The starting design was an antibody Fv lying across a helix and the following loop of a glutaredoxin domain-containing protein from Saezia sanguinis.

Target: MKLLGQTPPQQIRRFKNTWLYPSASKITITTNQMKKLIIIAVIAFCGYLAYQEYTEKPPVYTGAPYIHVYGRTNCSYTRQMMQYLQTQGTPFSFYSVDNASTADRLHTNMRAAGLNTRSYYLPVVDVSGQISIRPDPKTVSADYYR

Starting Fv: VH: QVQLQESGPGLVAPSQSLSITCTVSGFSLTDYSVNWVRQPPGKGLEWLGMISSEGITRYNSALKSRLSISKDNSKSQVFLKMNSLHTDDTARYYCARLDISFNMYWGQGTTLTVSS VL: DIVLTQSPASLSASVGETVTITCRASGNIYGFLAWYQQKQGKSPQLLVYYASDLADGVPSRFSGSGSGTQYSLKINSLQPDDFGSYYCQHLLRTPLTFGGGTKLEIK

Backbone model:
């Protein structure tokens, strides 16, 4: 299974430019309606940003830290992940994605995290509930220790 | 050229403490972990512990109450301390660099004798 | 902790013979196993890593194999320089334990 090495997109949001209203509107009524529409748009946009932030945050894991490495031992990136953790003495558990029940559990968790389960690079690494596809081994080790 | 050199007291009385220094050259301790291994005379290798590039320590489970590993990155030195020595702690002590390709670069070792 | 059981503890063989040394792990180590050779009075030298990959400069008469919990080092056509002690070590997670060793002696 593989995806090309895509980084998560950084979202840069631009506000819409102001728009022009027809000139036939009365100035006082039009100005008051524009103020109301701007306020409604700001409220809706702030609500959208708050909703997006809330739904994108994973639950905070509060138990003992862990690292679960999902992959194949014949995959060089899976080996390099495990080797880095081993040379640093950072504990982890390895799970083969060739085990069907393991793959099913992984895909369930990946879907819950909003990740593509149809095609993806290995290893997939779960650091205390934070799932990443082919992460940097140094970051994985650092996240384990916080 | 990667080099590791152990230095220690040679002879120590029982119940006292051991301190061995591993001085490294040719690499930075901020980039590699260093492992400690010992070998009693005529016996096998025993892994004692390690210190990671970030300073995380791990110990042999049977010895961890008596072991302490630390380092000074600026001096290129790694330290092994062991308390409450017994005659069974008589061994050759090695430090070794473990790299990501699992190459281990060994020092020549230093002999510790624990005897009254 | 993962325990490595190495066998035999000692082995006598003649130059030209083929010998096999085994290392059994108490749990799956996923091929994270190294083999070392140690000559009398010297530091250990890496022979094999990843269960089967030869270290640089190691003659091709050495070979490693195995997976899961069962691993072997085979030495074809023994040479006089091959006599000494051999150790396996797992590199899966700390503690990075060694096998008990195999002393290979000339018959």
């Amino acid at each position: 299974m593989k995806l090309l090495g895509q980084t998560p997109p950084q979202q840069i949001r631009r506000f819409k430019n102001t728009w022009l209203y027809p000139s036939a509107s009365k100035i006082t009524i039009t100005t008051n309606q524009m103020k109301k529409l701007i306020i409604i748009a700001v409220i809706a946009f702030c609500g959208y940003l708050a909703y997006q932030e809330y739904t994108e945050k994973p639950p905070v894991y509060t138990g003992a830290p862990y690292i679960h490495v999902y992959g194949r031992t014949n995959c060089s990136y899976t080996r390099q992940m495990m080797q880095y953790l081993q040379t640093q003495g950072t504990p982890f558990s390895f799970y083969s994605v060739d085990n069907a029940s393991t793959a099913d559990r992984l895909h369930t968790n990946m879907r819950a995290a909003g990740l593509n389960t149809r095609s993806y690079y290995l290893p997939v690494v779960d650091v205390s509930g934070q799932i990443s596809i082919r992460p940097d081994p140094k970051t994985v080790s650092a996240d384990y220790y916080r | 050229q990667v080099q590791l050199q152990e230095s220690g007291p040679g002879l120590v009385a029982p119940s006292q403490s051991l301190s061995i220094t591993c001085t490294v050259s040719g690499f930075s301790l901020t980039d590699y972990s260093v492992n400690w291994v010992r070998q009693p005379p005529g016996k096998g290798l025993e892994w004692l512990g390690m210190i990671s590039s970030e300073g995380i320590t791990r110990y042999n489970s049977a010895l961890k109450s008596r072991l302490s590993i630390s380092k000074d990155n600026s001096k290129s030195q790694v330290f092994l301390k062991m308390n409450s020595l017994h005659t069974d702690d008589t061994a050759r002590y090695y430090c070794a660099r473990l790299d990501i390709s699992f190459n281990m670069y060994w020092g020549q070792g230093t002999t510790l004798t624990v005897s009254s | 902790d993962i325990v490595l059981t190495q066998s035999p503890a000692s082995l006598s063989a003649s130059v030209g013979e083929t010998v096999t040394i085994t290392c059994r792990a108490s749990g799956n180590i996923y091929g994270f196993l190294a083999w070392y050779q140690q000559k009398q009075g010297k530091s250990p030298q890496l022979l094999v890593y990843y269960a089967s990959d030869l270290a640089d400069g190691v003659p091709s008469r050495f070979s490693g194999s195995g997976s899961g919990t069962q691993y072997s080092l085979k030495i074809n056509s023994l040479q006089p320089d091959d006599f000494g002690s051999y150790y396996c070590q797992h590199l899966l997670r700390t503690p990075l334990t060694f096998g008990g060793g195999t002393k290979l002696e000339i018959k």

Every structure and change in binding here was computed, not measured. Numbering is sequential along each chain. Antibody residues are marked heavy or light, and all others are the target's.

Heavy Phe102 rested on Gln83, Gln86 and Thr87 in the helix, while the backbones of light Leu91 and Leu92 hydrogen-bonded to Gln86. Heavy CDR2 covered Gln88, Gly89 and Tyr145, and light-chain aromatics met Thr73, Arg79, Met82 and Phe94. Each variant was made from, and compared with, the best design so far, the template.

The variant with heavy I100P and light R93S had higher predicted affinity than the start and became the template. Heavy Ile100 had packed against Tyr84 and made a backbone hydrogen bond to Gln83, whereas proline only grazed Gln83 and Thr87. Light position 93 had no lasting contact either way, so the contacts did not explain the gain.

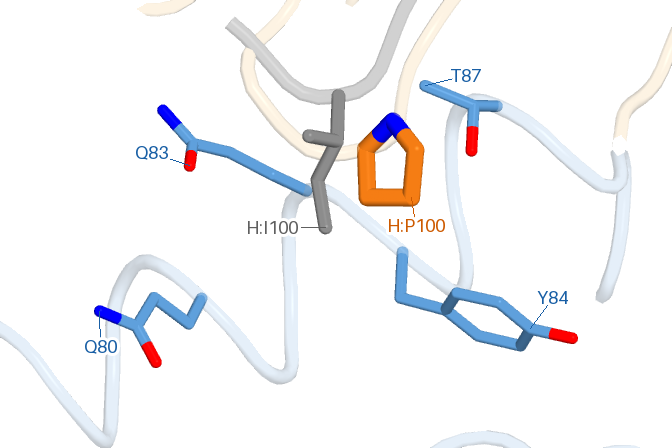
Heavy I100P, with the old side chain gray, the new one orange, and target Gln80, Gln83, Tyr84 and Thr87 blue. In every panel, a dashed line is a polar contact in that particular model; a bond that most other predictions lack is treated as absent in the text.

The heavy P100F and M104W substitutions left predicted affinity about unchanged and were not kept. The phenylalanine lay against Tyr84 and Thr87, while heavy position 104 stayed off the target. Light Tyr50 lost a hydrogen bond to the Thr73 backbone, perhaps offsetting the added packing.

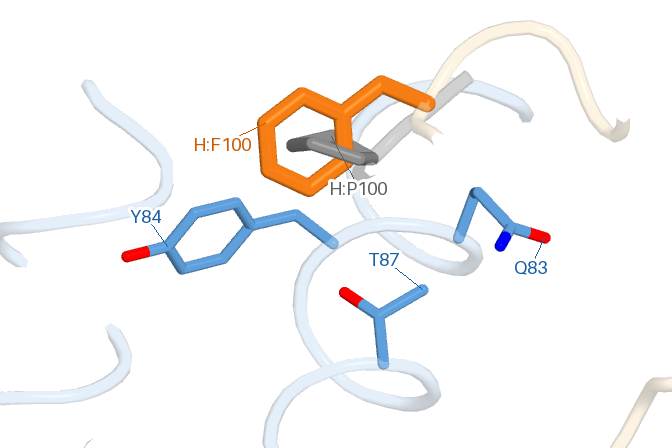
Heavy P100F beside target Gln83, Tyr84 and Thr87.

In silico, the affinity of the heavy N103K variant declined sharply relative to the template. The asparagine had made no steady contact, yet with lysine the Fv could not be placed reliably. No lost interaction accounted for this.

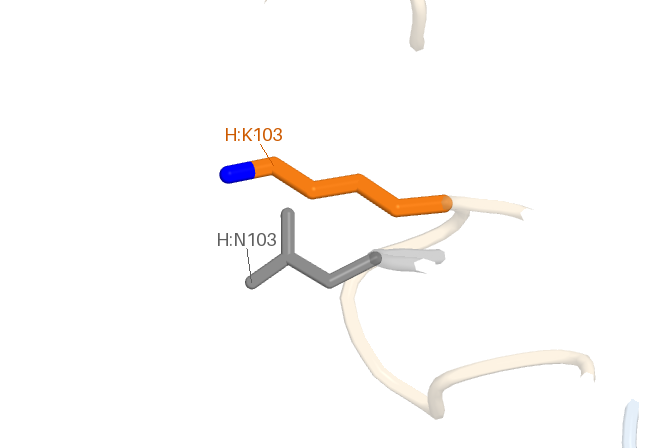
Heavy N103K, with no target residue near enough to draw.

For the variant with heavy S101D and F102G plus light I29V, modelled affinity declined. Glycine gave up the ring's contacts with Gln83, Gln86 and Thr87, and heavy Leu98 came off Thr87, although light Tyr30 gained packing against Thr73. Heavy position 101 still brushed Gln83, and light position 29 remained out of contact. The effects of lost packing and added charge could not be separated.

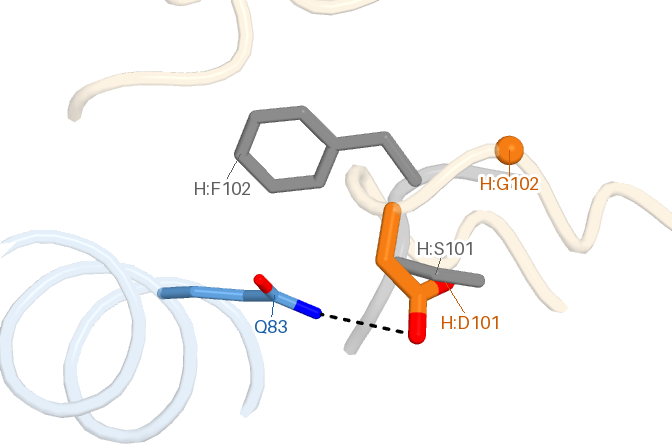
Heavy F102G and S101D near target Gln83, with the old binder laid onto the new pose.

Heavy S101A with light F32Y and Y50L was predicted to render the Fv far less potent at binding. No dependable pose emerged. In the template, heavy Ser101 only skimmed Gln83, but light Phe32 packed against Met82 and Gln86, and light Tyr50 leaned on Arg79 while bonding to the Thr73 backbone. Leucine lacks that ring and hydroxyl, and a new hydroxyl at light position 32 may have crowded the helix.

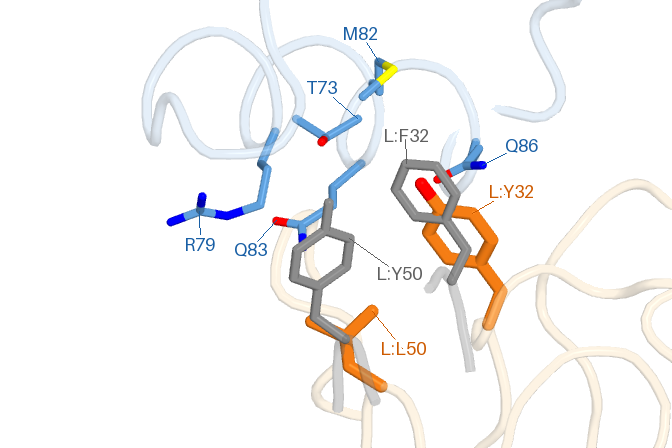
Light F32Y and Y50L among target Thr73, Arg79, Met82, Gln83 and Gln86.

The light Y49N and L91I variant was, by prediction, a much worse binder than the template, and its placement was uncertain. Light Tyr49, in the framework, had no stable contact but may have supported neighbouring loops. Light Leu91 had held Gln86 through its backbone, which a beta-branched isoleucine might have distorted.

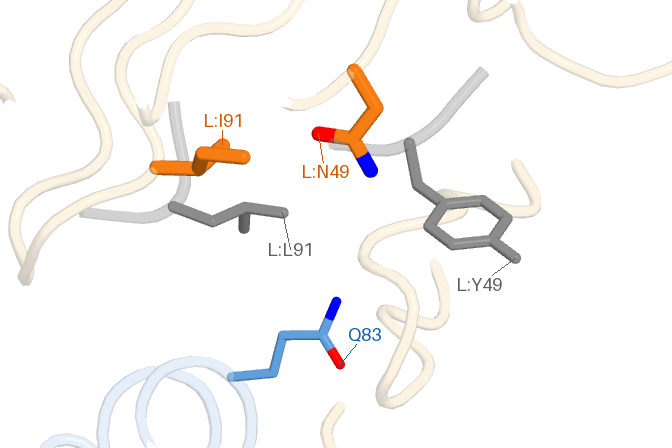
Light L91I and Y49N, with target Gln83.

The variant carrying heavy S33V and E54D with light L92R had far lower computed affinity, and no convincing pose. Heavy Ser33 had hydrogen-bonded to the Thr87 backbone, and the light Leu92 backbone to Gln86, while heavy Glu54 only grazed Gln88 and Lys138. Losing the serine hydroxyl or putting a long, charged side chain beside Gln86 could each have been costly.

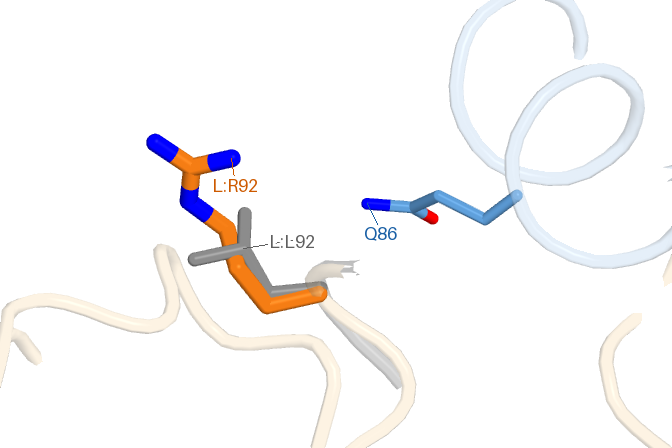
Light L92R beside target Gln86, with the variant laid onto the earlier design's pose.

The heavy S53D substitution spared predicted affinity without improving it, so the template stood. Aspartate kept the backbone hydrogen bond to Gln88 but exchanged serine's second bond for packing there and a bond to Tyr84. Light Tyr50 meanwhile traded its Thr73 bond for contact with Gln83. The exchanges apparently balanced.

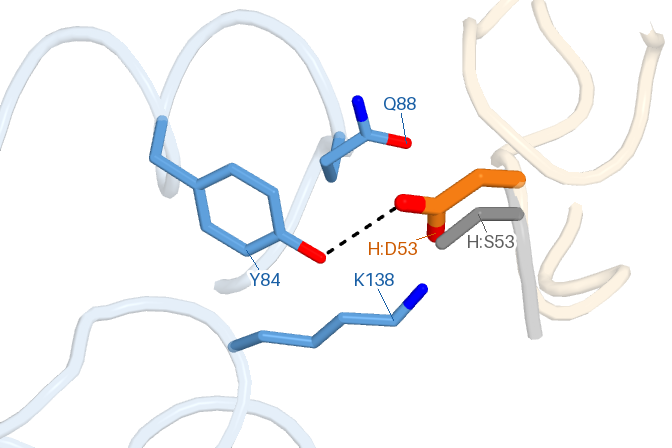
Heavy S53D with target Tyr84, Gln88 and Lys138.

In silico, the heavy S52N, S53A and P100G variant was on par with the template and was not carried forward. Heavy Asn52 still packed against Gln88 and added hydrogen bonds to its backbone and to Tyr145. However, heavy Ala53 kept only the backbone bond to Gln88, and heavy Arg58 lost its bond to Tyr145, suggesting a mere redistribution. Glycine, like proline, scarcely reached Gln83 and Thr87.

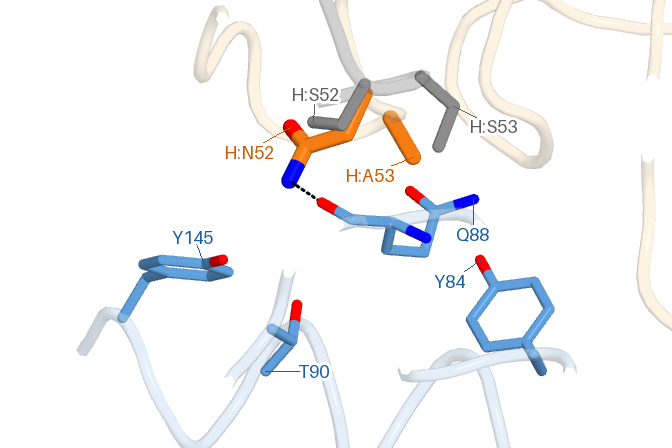
Heavy S52N and S53A near target Tyr84, Gln88, Thr90 and Tyr145.

For heavy S52Y and R58H with light L91M, expected affinity fell steeply, leaving no trustworthy pose. Heavy Ser52 had sat against Gln88, where tyrosine may have been too bulky. Heavy Arg58 had bridged the Gly89 backbone and Tyr145, probably a long reach for histidine. Methionine might also have disturbed the backbone bond from light position 91 to Gln86.

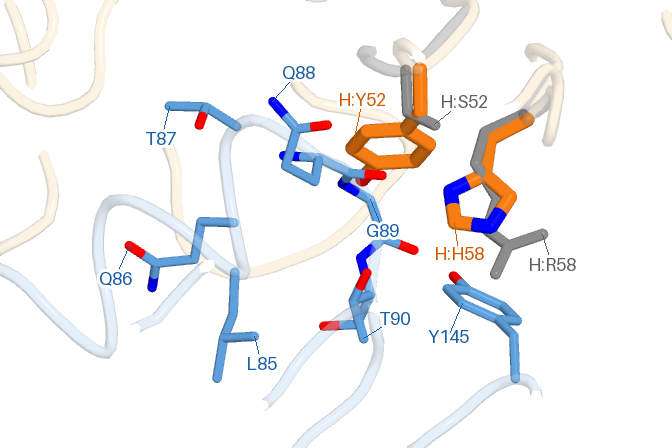
Heavy S52Y and R58H near target Gln88, Gly89 and Tyr145, with the variant laid onto the earlier design's pose.

The reversion heavy P100I was predicted to leave the Fv about equally potent at binding, so proline stayed. Isoleucine recovered its backbone bond to Gln83 and packed against Gln83 and Tyr84, while light Tyr50 lost its Thr73 bond. Proline therefore seemed dispensable, hinting that light R93S had contributed to the earlier gain.

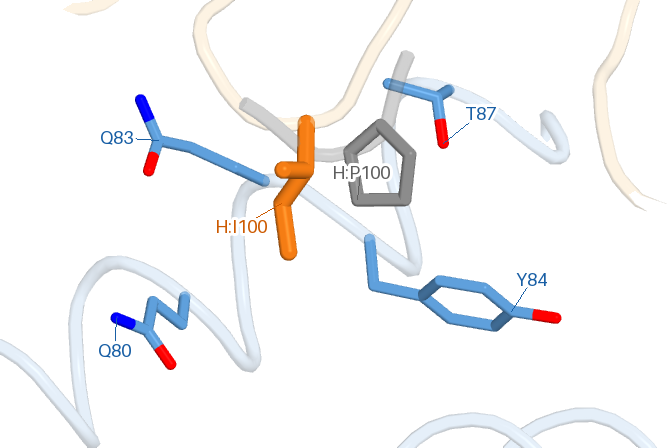
Heavy P100I beside target Gln80, Gln83, Tyr84 and Thr87.

The variant with heavy F102G plus light I29V and G31K was a far better predicted binder and became the template. None of the new residues held a steady contact, and the phenylalanine's packing on the helix was gone. Elsewhere, heavy Glu54 formed a salt bridge with Lys138, heavy Ser52 bonded to Gln88, and heavy Arg58 settled against Gly89, although heavy Ser53 lost its backbone bond to Gln88. The Fv may have reseated itself. Heavy F102G and light I29V had fared worse alongside heavy S101D, so the difference presumably lay in adding the lysine, omitting the aspartate, or both.

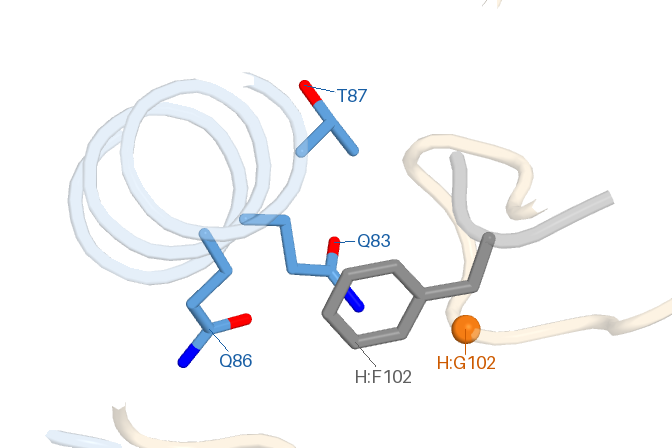
Heavy F102G facing target Gln83, Gln86 and Thr87.

Made on this template, the heavy N103K variant had higher predicted affinity and was carried forward. Neither asparagine nor lysine steadily engaged the target, and light Phe32 lost packing against Arg79, so the contacts offered no explanation. The same substitution had been very damaging earlier; perhaps the neighbouring glycine now let the loop accommodate it.

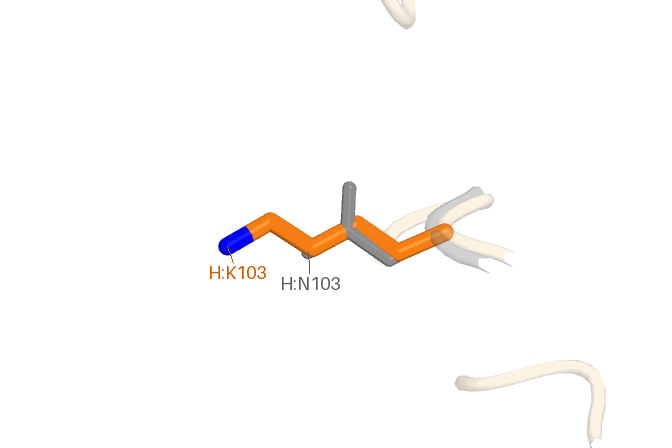
Heavy N103K, with no target residue within drawing range.

Heavy S52T with light Y50H and L92F severely compromised modelled affinity, and the binding mode became uncertain. All three altered contact positions: heavy Ser52 had bonded to Gln88, light Tyr50 had spanned Thr73 and Arg79, and light Leu92 had held Gln86 while packing against target Phe92. Histidine may have been too short, or threonine or phenylalanine too large.

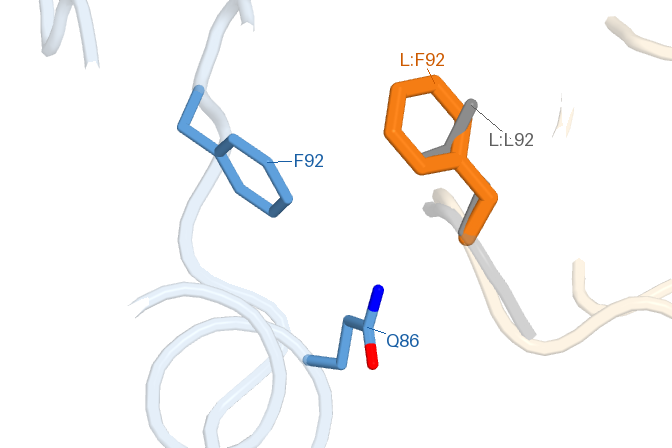
Light L92F near target Gln86 and Phe92, with the variant laid onto the earlier design's pose.

In silico, affinity dropped far below the template's with heavy E54A plus light F32W and L92Y. There was no reliable pose to inspect. Alanine could not have kept the salt bridge to Lys138. Larger rings may also have overfilled the sites where light Phe32 met Met82, Gln83 and Gln86, and where light Leu92 met Gln86 and Phe92.

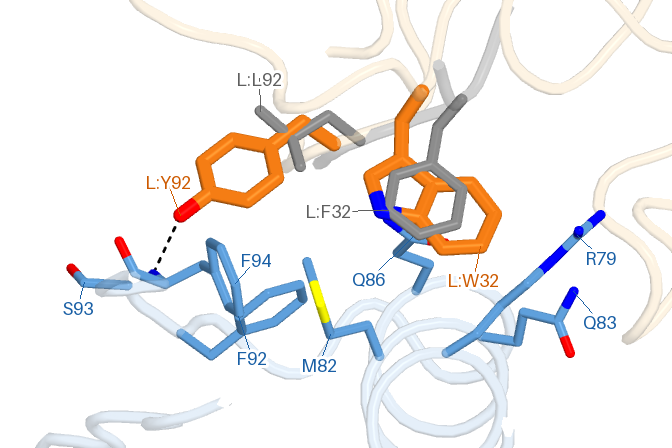
Light F32W and L92Y among target Arg79, Met82, Gln83, Gln86, Phe92 and Phe94.

The best design overall carried heavy I100P, F102G and N103K with light I29V, G31K and R93S. It was predicted to bind far better than the start, through a confidently modelled interface.

Final Fv: VH: QVQLQESGPGLVAPSQSLSITCTVSGFSLTDYSVNWVRQPPGKGLEWLGMISSEGITRYNSALKSRLSISKDNSKSQVFLKMNSLHTDDTARYYCARLDPSGKMYWGQGTTLTVSS VL: DIVLTQSPASLSASVGETVTITCRASGNVYKFLAWYQQKQGKSPQLLVYYASDLADGVPSRFSGSGSGTQYSLKINSLQPDDFGSYYCQHLLSTPLTFGGGTKLEIK

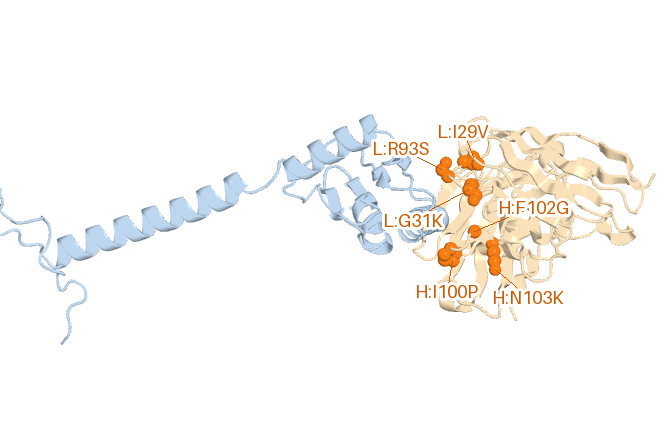
The whole final complex, with the target pale blue, the binder pale orange, and side chains that differ from the start as orange spheres.

For this target, the predictions favored small polar side chains around the end of the helix: heavy Ser33 at the Thr87 backbone, and heavy Ser52 and Ser53 at Gln88. Around them, the favored interface had heavy Glu54 paired with Lys138, the long heavy Arg58 reaching Gly89 and Tyr145, and nonpolar packing from heavy Met50, Ile56 and Leu98. It also used aromatics at light positions 30, 32 and 50, light Asp53 opposite Arg79, and leucines at light positions 91 and 92 presenting their backbones to Gln86.

Heavy positions 53 and 100 were tolerant. Heavy Gly102 was favored together with light Val29 and Lys31, and heavy Lys103 only in that setting. The predictions argued against enlarging light Phe32 or replacing light Tyr50, Leu91 or Leu92, though these were changed only in combinations. They favored preserving those contacts and varying the loop residues beside them.